# Design review: a helical minibinder for a Lolium mitochondrial translocase subunit

## The starting design and how it sits

The starting design is a 92-residue, three-helix minibinder directed at a mitochondrial import inner membrane translocase subunit from Lolium.

Target sequence: MDASGVNPRLLALIEEEKRKVIANEIIAKLTDTCWDKCITGSIGSSFSNSEVACLSNCAARFAELKMHIMQQFQKR

Starting binder sequence: SEEERARRGKRLFHLIAQRRFEMADIVSEELAEAESDEEREAIYRVFERGQEELAAILAAYGPGGGDPELERRVEEVFRAFVEAMEALERSQ

Modelled complex:
Amino acid sequence: MDASGVNPRLLALIEEEKRKVIANEIIAKLTDTCWDKCITGSIGSSFSNSEVACLSNCAARFAELKMHIMQQFQKR
Amino acid sequence: SEEERARRGKRLFHLIAQRRFEMADIVSEELAEAESDEEREAIYRVFERGQEELAAILAAYGPGGGDPELERRVEEVFRAFVEAMEALERSQ
Repeated sequence: MDASGVNPRLLALIEEEKRKVIANEIIAKLTDTCWDKCITGSIGSSFSNSEVACLSNCAARFAELKMHIMQQFQKR
Repeated sequence: SEEERARRGKRLFHLIAQRRFEMADIVSEELAEAESDEEREAIYRVFERGQEELAAILAAYGPGGGDPELERRVEEVFRAFVEAMEALERSQ
């Protein structure tokens, strides 16, 4: 019992830390997806106007999608 | 080098993306508590302003731009967003 028991508060802390790690991985994957979509050649000394617009729109759409999905769950 | 500059640009974009997601989380919570279309429109307007400001920071990256300065500006935009959302909450 003592050697195998896990404190409920400790479990909650572990789950919160797992949630943070998963969120960071999702952001990294979405960032890579936007990068691959928008950066199709070598980067010069700076981003072109079209590259900036593409990257910004791609990232903004993911953030808006997440917000929309969360609103759907909250209405339940 | 071009490789180092590309790596720094991607890092800045990642930080901006992280803050976009955090702003979306905050907006989702505020929208769940909003009771009128007027409140929802105000929340969206603050959100869109923050998104536009973050896009402007990414556009500023280049030979003359320093990574620490731009990253500091990202944090300033996020802080201003949080303050604006708190102000809306107080005004109801």

All structures and binding effects described here are model predictions, and none is an experimental finding.

Binder helix 1 lies across the target's helices. Its K10 forms a salt bridge with target D32, and its D25 forms another with target K66. Between them, binder F13 packs against target T31, C34, L55 and A59, while binder F21 meets target I27, L30, F62 and K66. From helix 2, binder Y44 and F47 cover target M67, and binder L58 rests on target F47 and L55. Binder R5 and P63 reach a target loop at S45.

Each round applies one or more substitutions to the working design, meaning the best binder so far, and is compared with it. Substitutions always refer to the binder.

## Helix 1 and the target stretch from K66 to Q74

Round 1 tries S28T/L31M, and the resulting complex is predicted to be looser than the starting one. In the starting design, these helix 1 residues sit at the edge of the site: S28 grazes target M67, M70 and Q74, and L31 lies against target Q71. The variant has no reliably placed complex, so its contacts cannot be read. Threonine's branch or methionine's length may fit poorly, but the pair cannot be separated. The starting design stays.

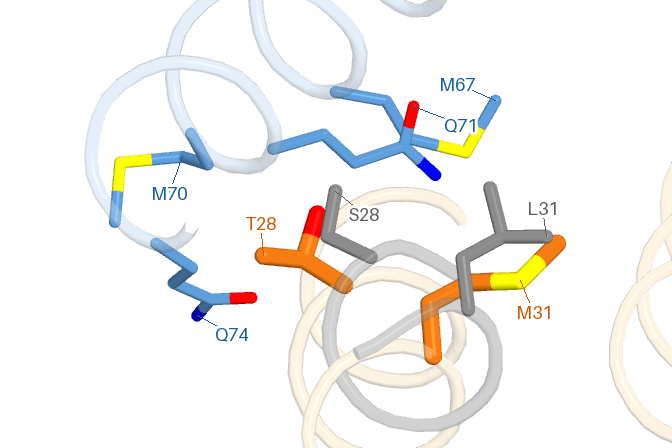
S28T/L31M beside target M67, M70, Q71 and Q74, with old side chains in gray, new ones in orange and target residues in blue. Dashes in these pictures mark polar contacts in a single prediction; a bond that most other predictions lack is treated as absent in the text.

Round 2 makes R19K, and predicted recognition of the target improves. Neither arginine nor lysine at this helix 1 position holds a steady contact with the target, and both are positively charged. Elsewhere, binder H14 gains a hydrogen bond to target T31. The benefit may therefore be indirect, perhaps a small change in how the helix settles. R19K enters the working design.

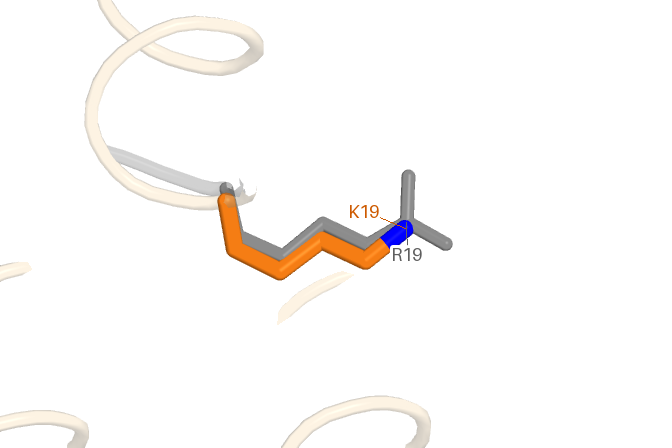
R19K, with no target residue near enough to be drawn.

With S28N/A59S in round 3, the binder is expected to hold the target less tightly. Binder S28 now rests against target M70, and asparagine there reaches both M67 and M70. On helix 2, binder A59 packs against target V52, which serine only brushes. Binder A32 also loses target Q74. Both substitutions put polar groups against nonpolar side chains, a plausible cost, though neither is tested alone. The pair is dropped.

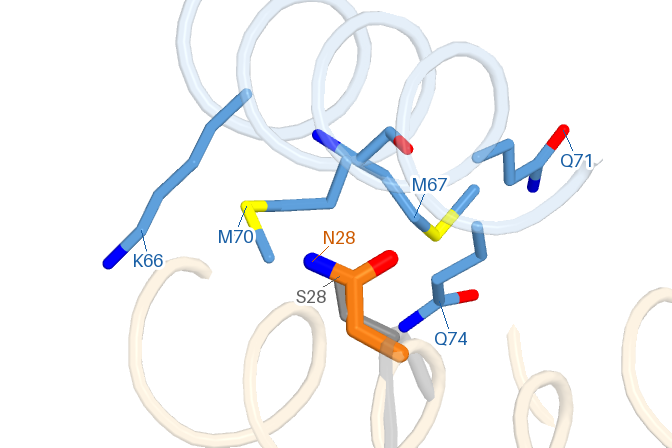
S28N with target K66, M67, M70, Q71 and Q74.

In round 4, applying Q18K leaves predicted binding flat. Glutamine and lysine at this helix 1 position both lie against target I27. The contact probably uses the carbon stem they share, leaving the polar tip free to vary. The working design keeps Q18.

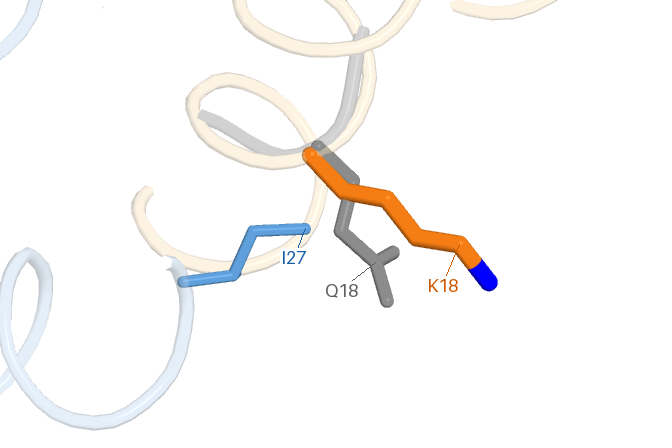
Q18K next to target I27.

Round 5 brings S28I/A59N, which severely compromises predicted affinity. The working design has S28 against target M70 and A59 against target V52, whereas the variant cannot be placed on the target with confidence. Both side chains grow, so crowding is a reasonable guess, without evidence of which matters more. The pair is discarded.

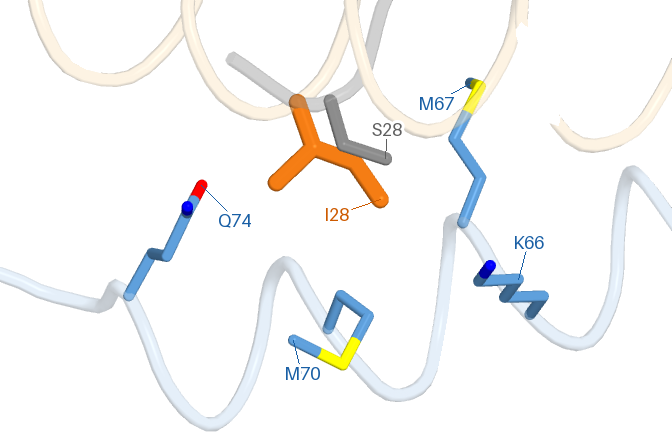
S28I among target K66, M67, M70 and Q74.

In round 6, the complex bearing D25Q is modelled as looser than that of the working design. The helix 1 aspartate forms a salt bridge with target K66. Glutamine offers a hydrogen bond instead and adds packing against target M70, while binder F21 loses target A63. A neutral amide seems a poor substitute for a charged partner to this lysine, even with the extra contact. D25 stays.

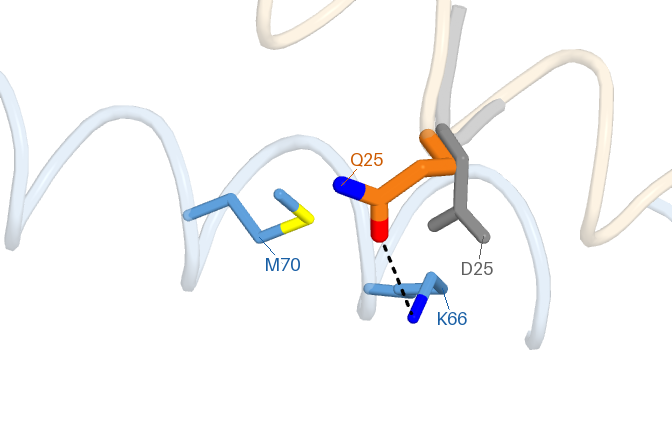
D25Q with target K66 and M70.

In round 7's D25N/A59S variant, predicted recognition is far poorer. Asparagine is close to aspartate in size, yet it too reduces the salt bridge with target K66 to a hydrogen bond, and binder F21 again loses target A63. Serine at binder position 59 once more makes only glancing contact with target V52. The result fits a need for negative charge at position 25, although A59S may share responsibility. Neither is kept.

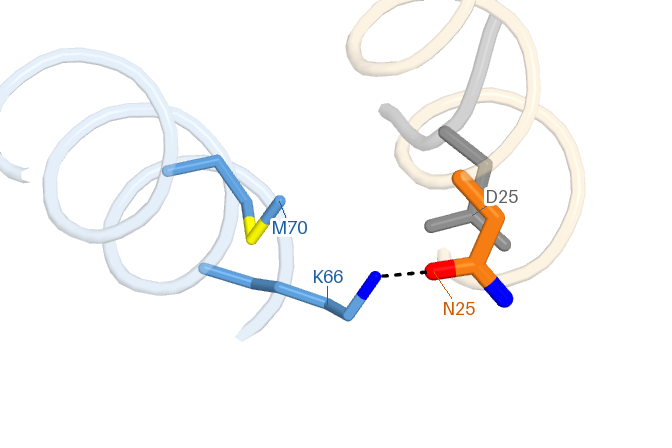
D25N with target K66 and M70.

## Helix 2 against target M67 and Q71

With Y44F/F81M in round 8, the modelled binder grips the target less tightly. Binder Y44 packs against target M67 and hydrogen-bonds to target Q71. Phenylalanine lacks the hydroxyl for that bond and only skims M67. Position 81, on helix 3, has no steady target contact with either residue, and binder K10 gains packing against target D32. The tyrosine is the more visible loss, but F81M could affect the binder's own fold. Both are set aside.

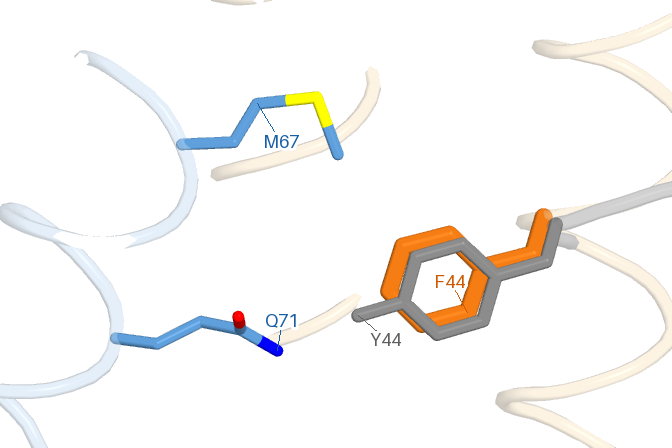
Y44F facing target M67 and Q71.

Round 9 applies Y44L/Q51V, both on helix 2, and computed binding goes down. Leucine keeps neither of tyrosine's contacts with target M67 and Q71, and valine gives up glutamine's faint contact with target A60. Binder F21 also comes away from target L30, F62 and A63. Taken with round 8, this suggests that tyrosine's reach and hydroxyl help seat the binder, though position 44 never changes alone. The working design is unchanged.

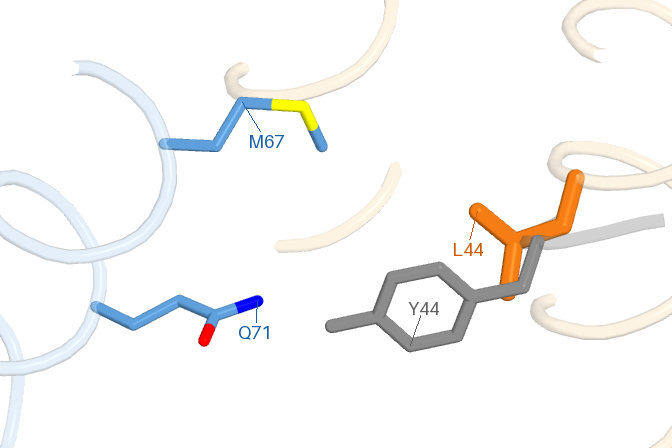
Y44L facing target M67 and Q71.

## The middle of helix 1 and positions off the interface

In round 10, H14R/A17V boosts predicted affinity. Binder H14 packs against target I27 and hydrogen-bonds to target T31, while arginine packs against T31 and reaches the backbone of target N24 with a hydrogen bond. One helical turn along, binder A17 scarcely reaches target I27, L30 and T31, whereas valine makes a proper contact with I27. Binder F21 lets go of target I27, and binder A32 of target Q74. A longer hydrogen-bond donor and a fuller nonpolar side chain plausibly complement this patch, but the credit belongs to the pair. Both are carried forward.

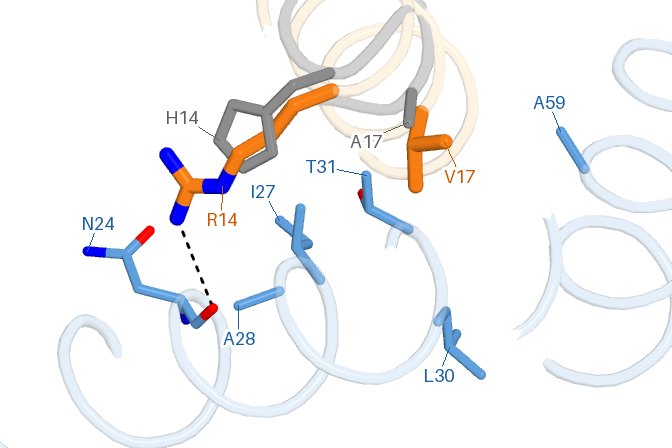
H14R/A17V with target N24, I27, A28, L30 and T31.

Round 11 tries F21Y/V27I on helix 1, giving a complex predicted to be looser. Binder F21 sits against target L30, F62, A63 and K66. Tyrosine keeps K66 but shifts to target A23, I26 and I27. At binder position 27, valine and isoleucine both touch target M67. Nearby, binder V17 picks up target L30, and binder A24 trades target M67 for K66. The added hydroxyl may steer the ring out of its nonpolar seat, although V27I could contribute. Neither is retained.

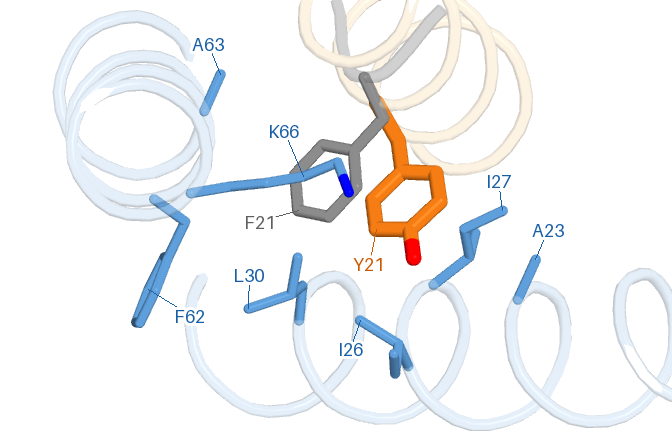
F21Y with target A23, I26, I27, L30, F62, A63 and K66.

In round 12's E35K variant, predicted recognition is intact. This binder loop position makes no steady target contact with either residue, which probably explains why a charge reversal matters so little. E35 remains.

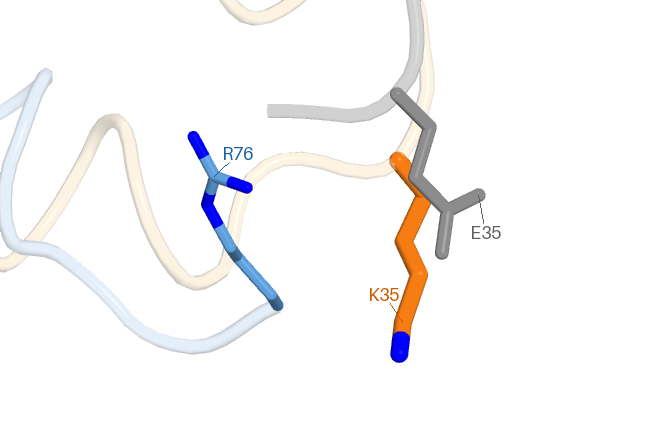
E35K near target R76.

With I16L/L88Y in round 13, the binder is predicted to bind more tightly. Position 16 on helix 1 and position 88 on helix 3 have no steady target contact before or after. The only contact gained is binder R14 against target A28, which does little to explain the result. Leucine favors helices more than isoleucine does, and either substitution might adjust the binder's internal packing, but that is conjecture. Both join the working design.

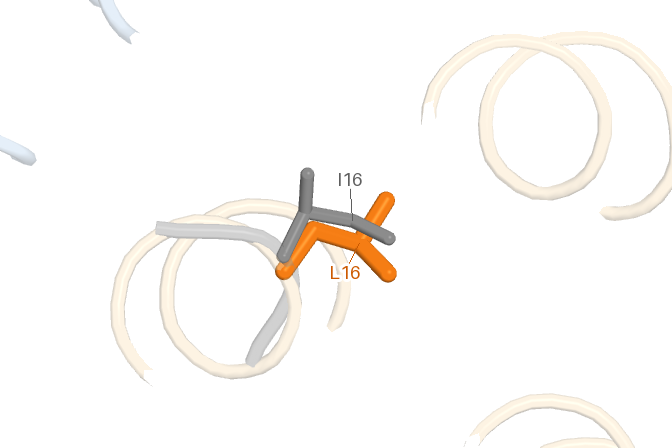
I16L, with no target residue within drawing range.

## The rim of the interface and the target loop

Round 14 applies L31S, and computed binding stays level. By this stage binder L31 only brushes target M67 and Q71. Serine hydrogen-bonds to Q71, and binder S28 gains a hydrogen bond to target Q74. Such bonds at an edge compete with water, which may be why they bring no clear benefit. L31 stays.

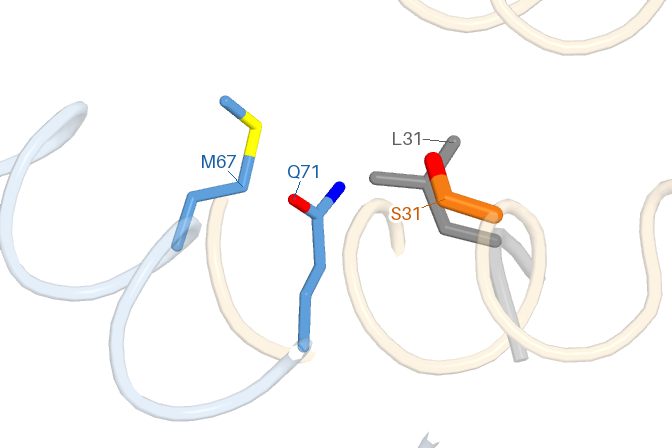
L31S beside target M67 and Q71.

In round 15, R20Y leaves predicted affinity about where it was. Arginine on helix 1 lies against target A59, and tyrosine covers both A59 and A60. Binder A24 gains target A63, while binder S28 loses target M70. This alanine surface appears to accept either a long carbon stem or a flat ring. The working design keeps R20.

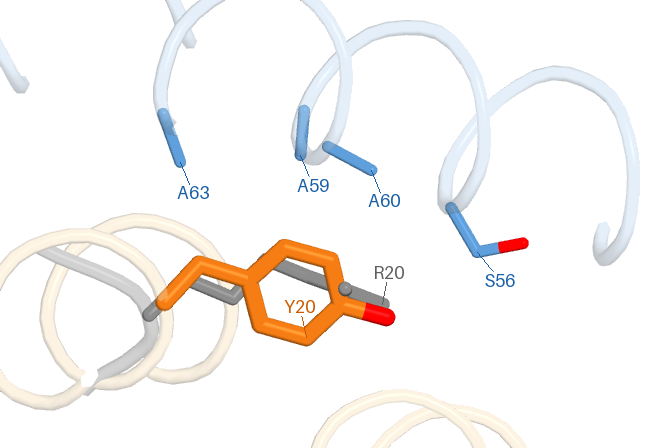
R20Y over target S56, A59, A60 and A63.

In round 16, the complex bearing V17I is predicted to be no different from that of the working design. Isoleucine keeps valine's contact with target I27 and adds target T31. Binder R14 regains its hydrogen bond to the target N24 backbone, which comes and goes between models, and binder L31 packs against target M67. However, binder F13 loses target W35 and binder A24 loses target M67. The gains and losses may cancel, and V17 remains.

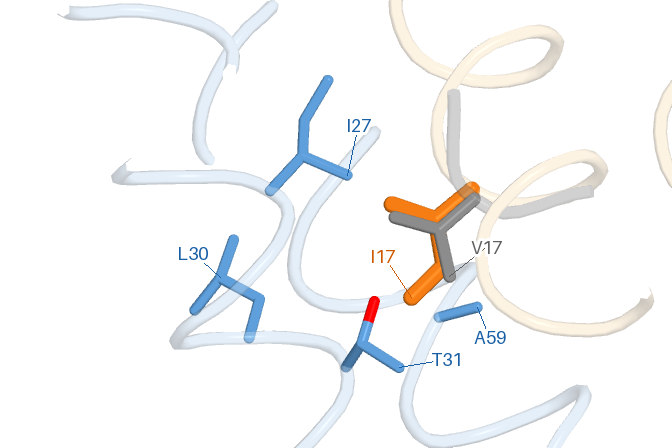
V17I with target I27, L30, T31 and A59.

In round 17's L31T variant, modelled recognition holds steady. Like serine, threonine replaces leucine's faint contacts with a hydrogen bond to target Q71, and binder S28 again bonds to target Q74. Binder R14 bonds to the target N24 backbone, while binder R5 loses target G44. A small hydroxyl side chain again seems tolerated without being rewarded, so it is not adopted.

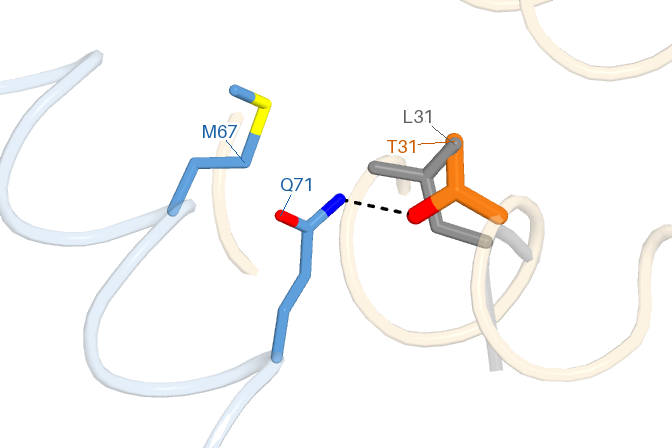
L31T beside target M67 and Q71.

With E2Y in round 18, the binder is expected to bind just as tightly. At the start of helix 1, E2 rests on target S42 and hydrogen-bonds to the backbone of target I43. Tyrosine keeps the packing but not the bond, and binder R5 loses target G44. These peripheral contacts evidently count for little, or are offset. E2 stays.

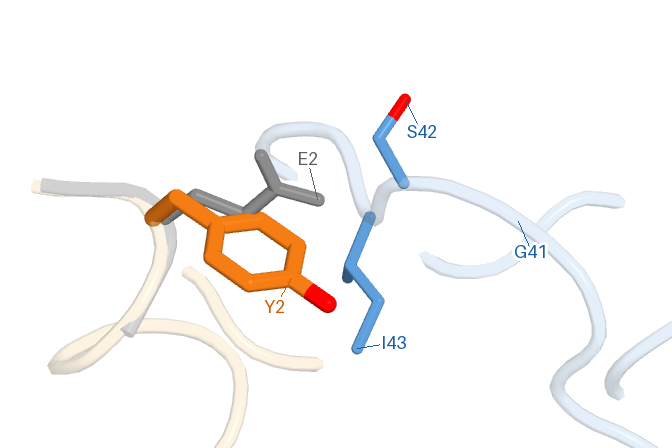
E2Y beside target G41, S42 and I43.

Round 19 applies F47Y/L58P on helix 2, and predicted binding falls. Both rings at binder position 47 pack against target M67. Binder L58 covers target F47, V52 and L55, whereas proline only grazes V52. Binder A59 loses target V52, binder R5 loses target G44, and the backbone hydrogen bond between binder G64 and target S45 disappears; binder R20 gains target A60. Proline removes nonpolar bulk and tends to disrupt helices, making it the likelier cause, though it is not isolated. The pair is dropped.

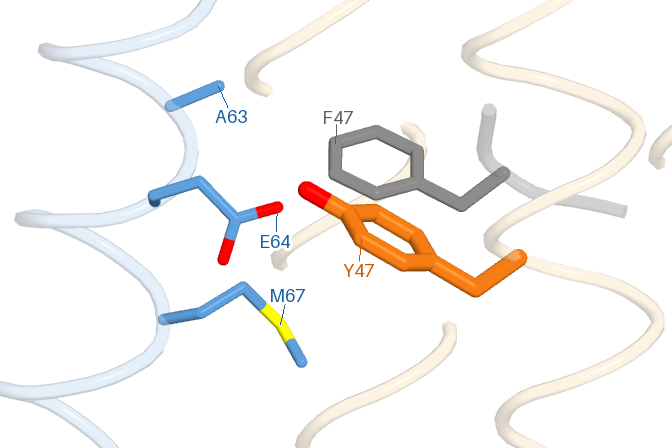
F47Y with target A63, E64 and M67.

## The assembled interface

The best design overall is the one from round 13, carrying H14R/I16L/A17V/R19K/L88Y. Its predicted binding is far better than that of the starting design, and its interface is modelled with confidence.

Final binder sequence: SEEERARRGKRLFRLLVQKRFEMADIVSEELAEAESDEEREAIYRVFERGQEELAAILAAYGPGGGDPELERRVEEVFRAFVEAMEAYERSQ

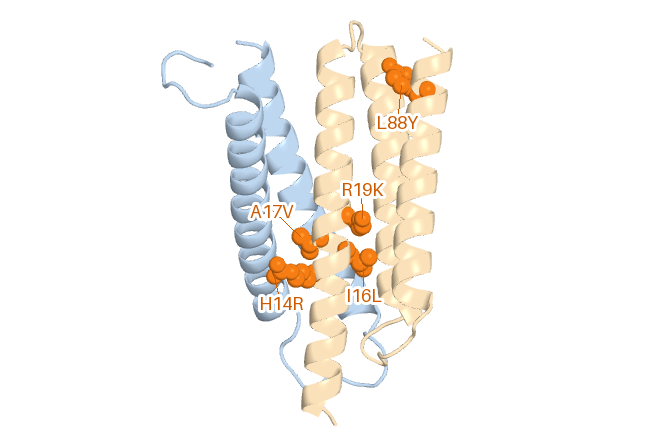
The whole final complex, with the target in pale blue, the binder in pale orange and side chains that differ from the start as orange spheres.

## What this target wants from a binder

The predictions favor a helix that lays nonpolar side chains across the target between charged anchors. Binder F13 covers target T31, C34, W35, L55 and A59, and binder F21 covers target L30, F62, A63 and K66. Binder K10 pairs with target D32, and D25 with target K66. F13 and K10 are never varied, so their case rests on contacts alone, while the acid at position 25 has direct support. Around target I27, A28 and T31, the favored combination is arginine at binder position 14 with valine at 17, where isoleucine does about as well.

On helix 2, the predictions favor keeping Y44 and F47 against target M67, L58 against target F47, V52 and L55, and a small nonpolar A59 against target V52. The following binder loop meets the target loop through P63 and the G64 backbone. Binder positions 2, 18, 20 and 35 tolerate the replacements tried, and position 31 accepts serine or threonine, with no predicted gain. Positions off the interface deserve attention, since K19 and the L16/Y88 pair improve predictions without steady target contact.

The predictions argue most directly against neutralizing binder D25. On the weaker evidence of paired substitutions, they also disfavor enlarging S28, making position 59 polar, adding a hydroxyl to F21, replacing Y44 and putting proline at 58. An added contact or hydrogen bond is not in itself a sign of better predicted binding.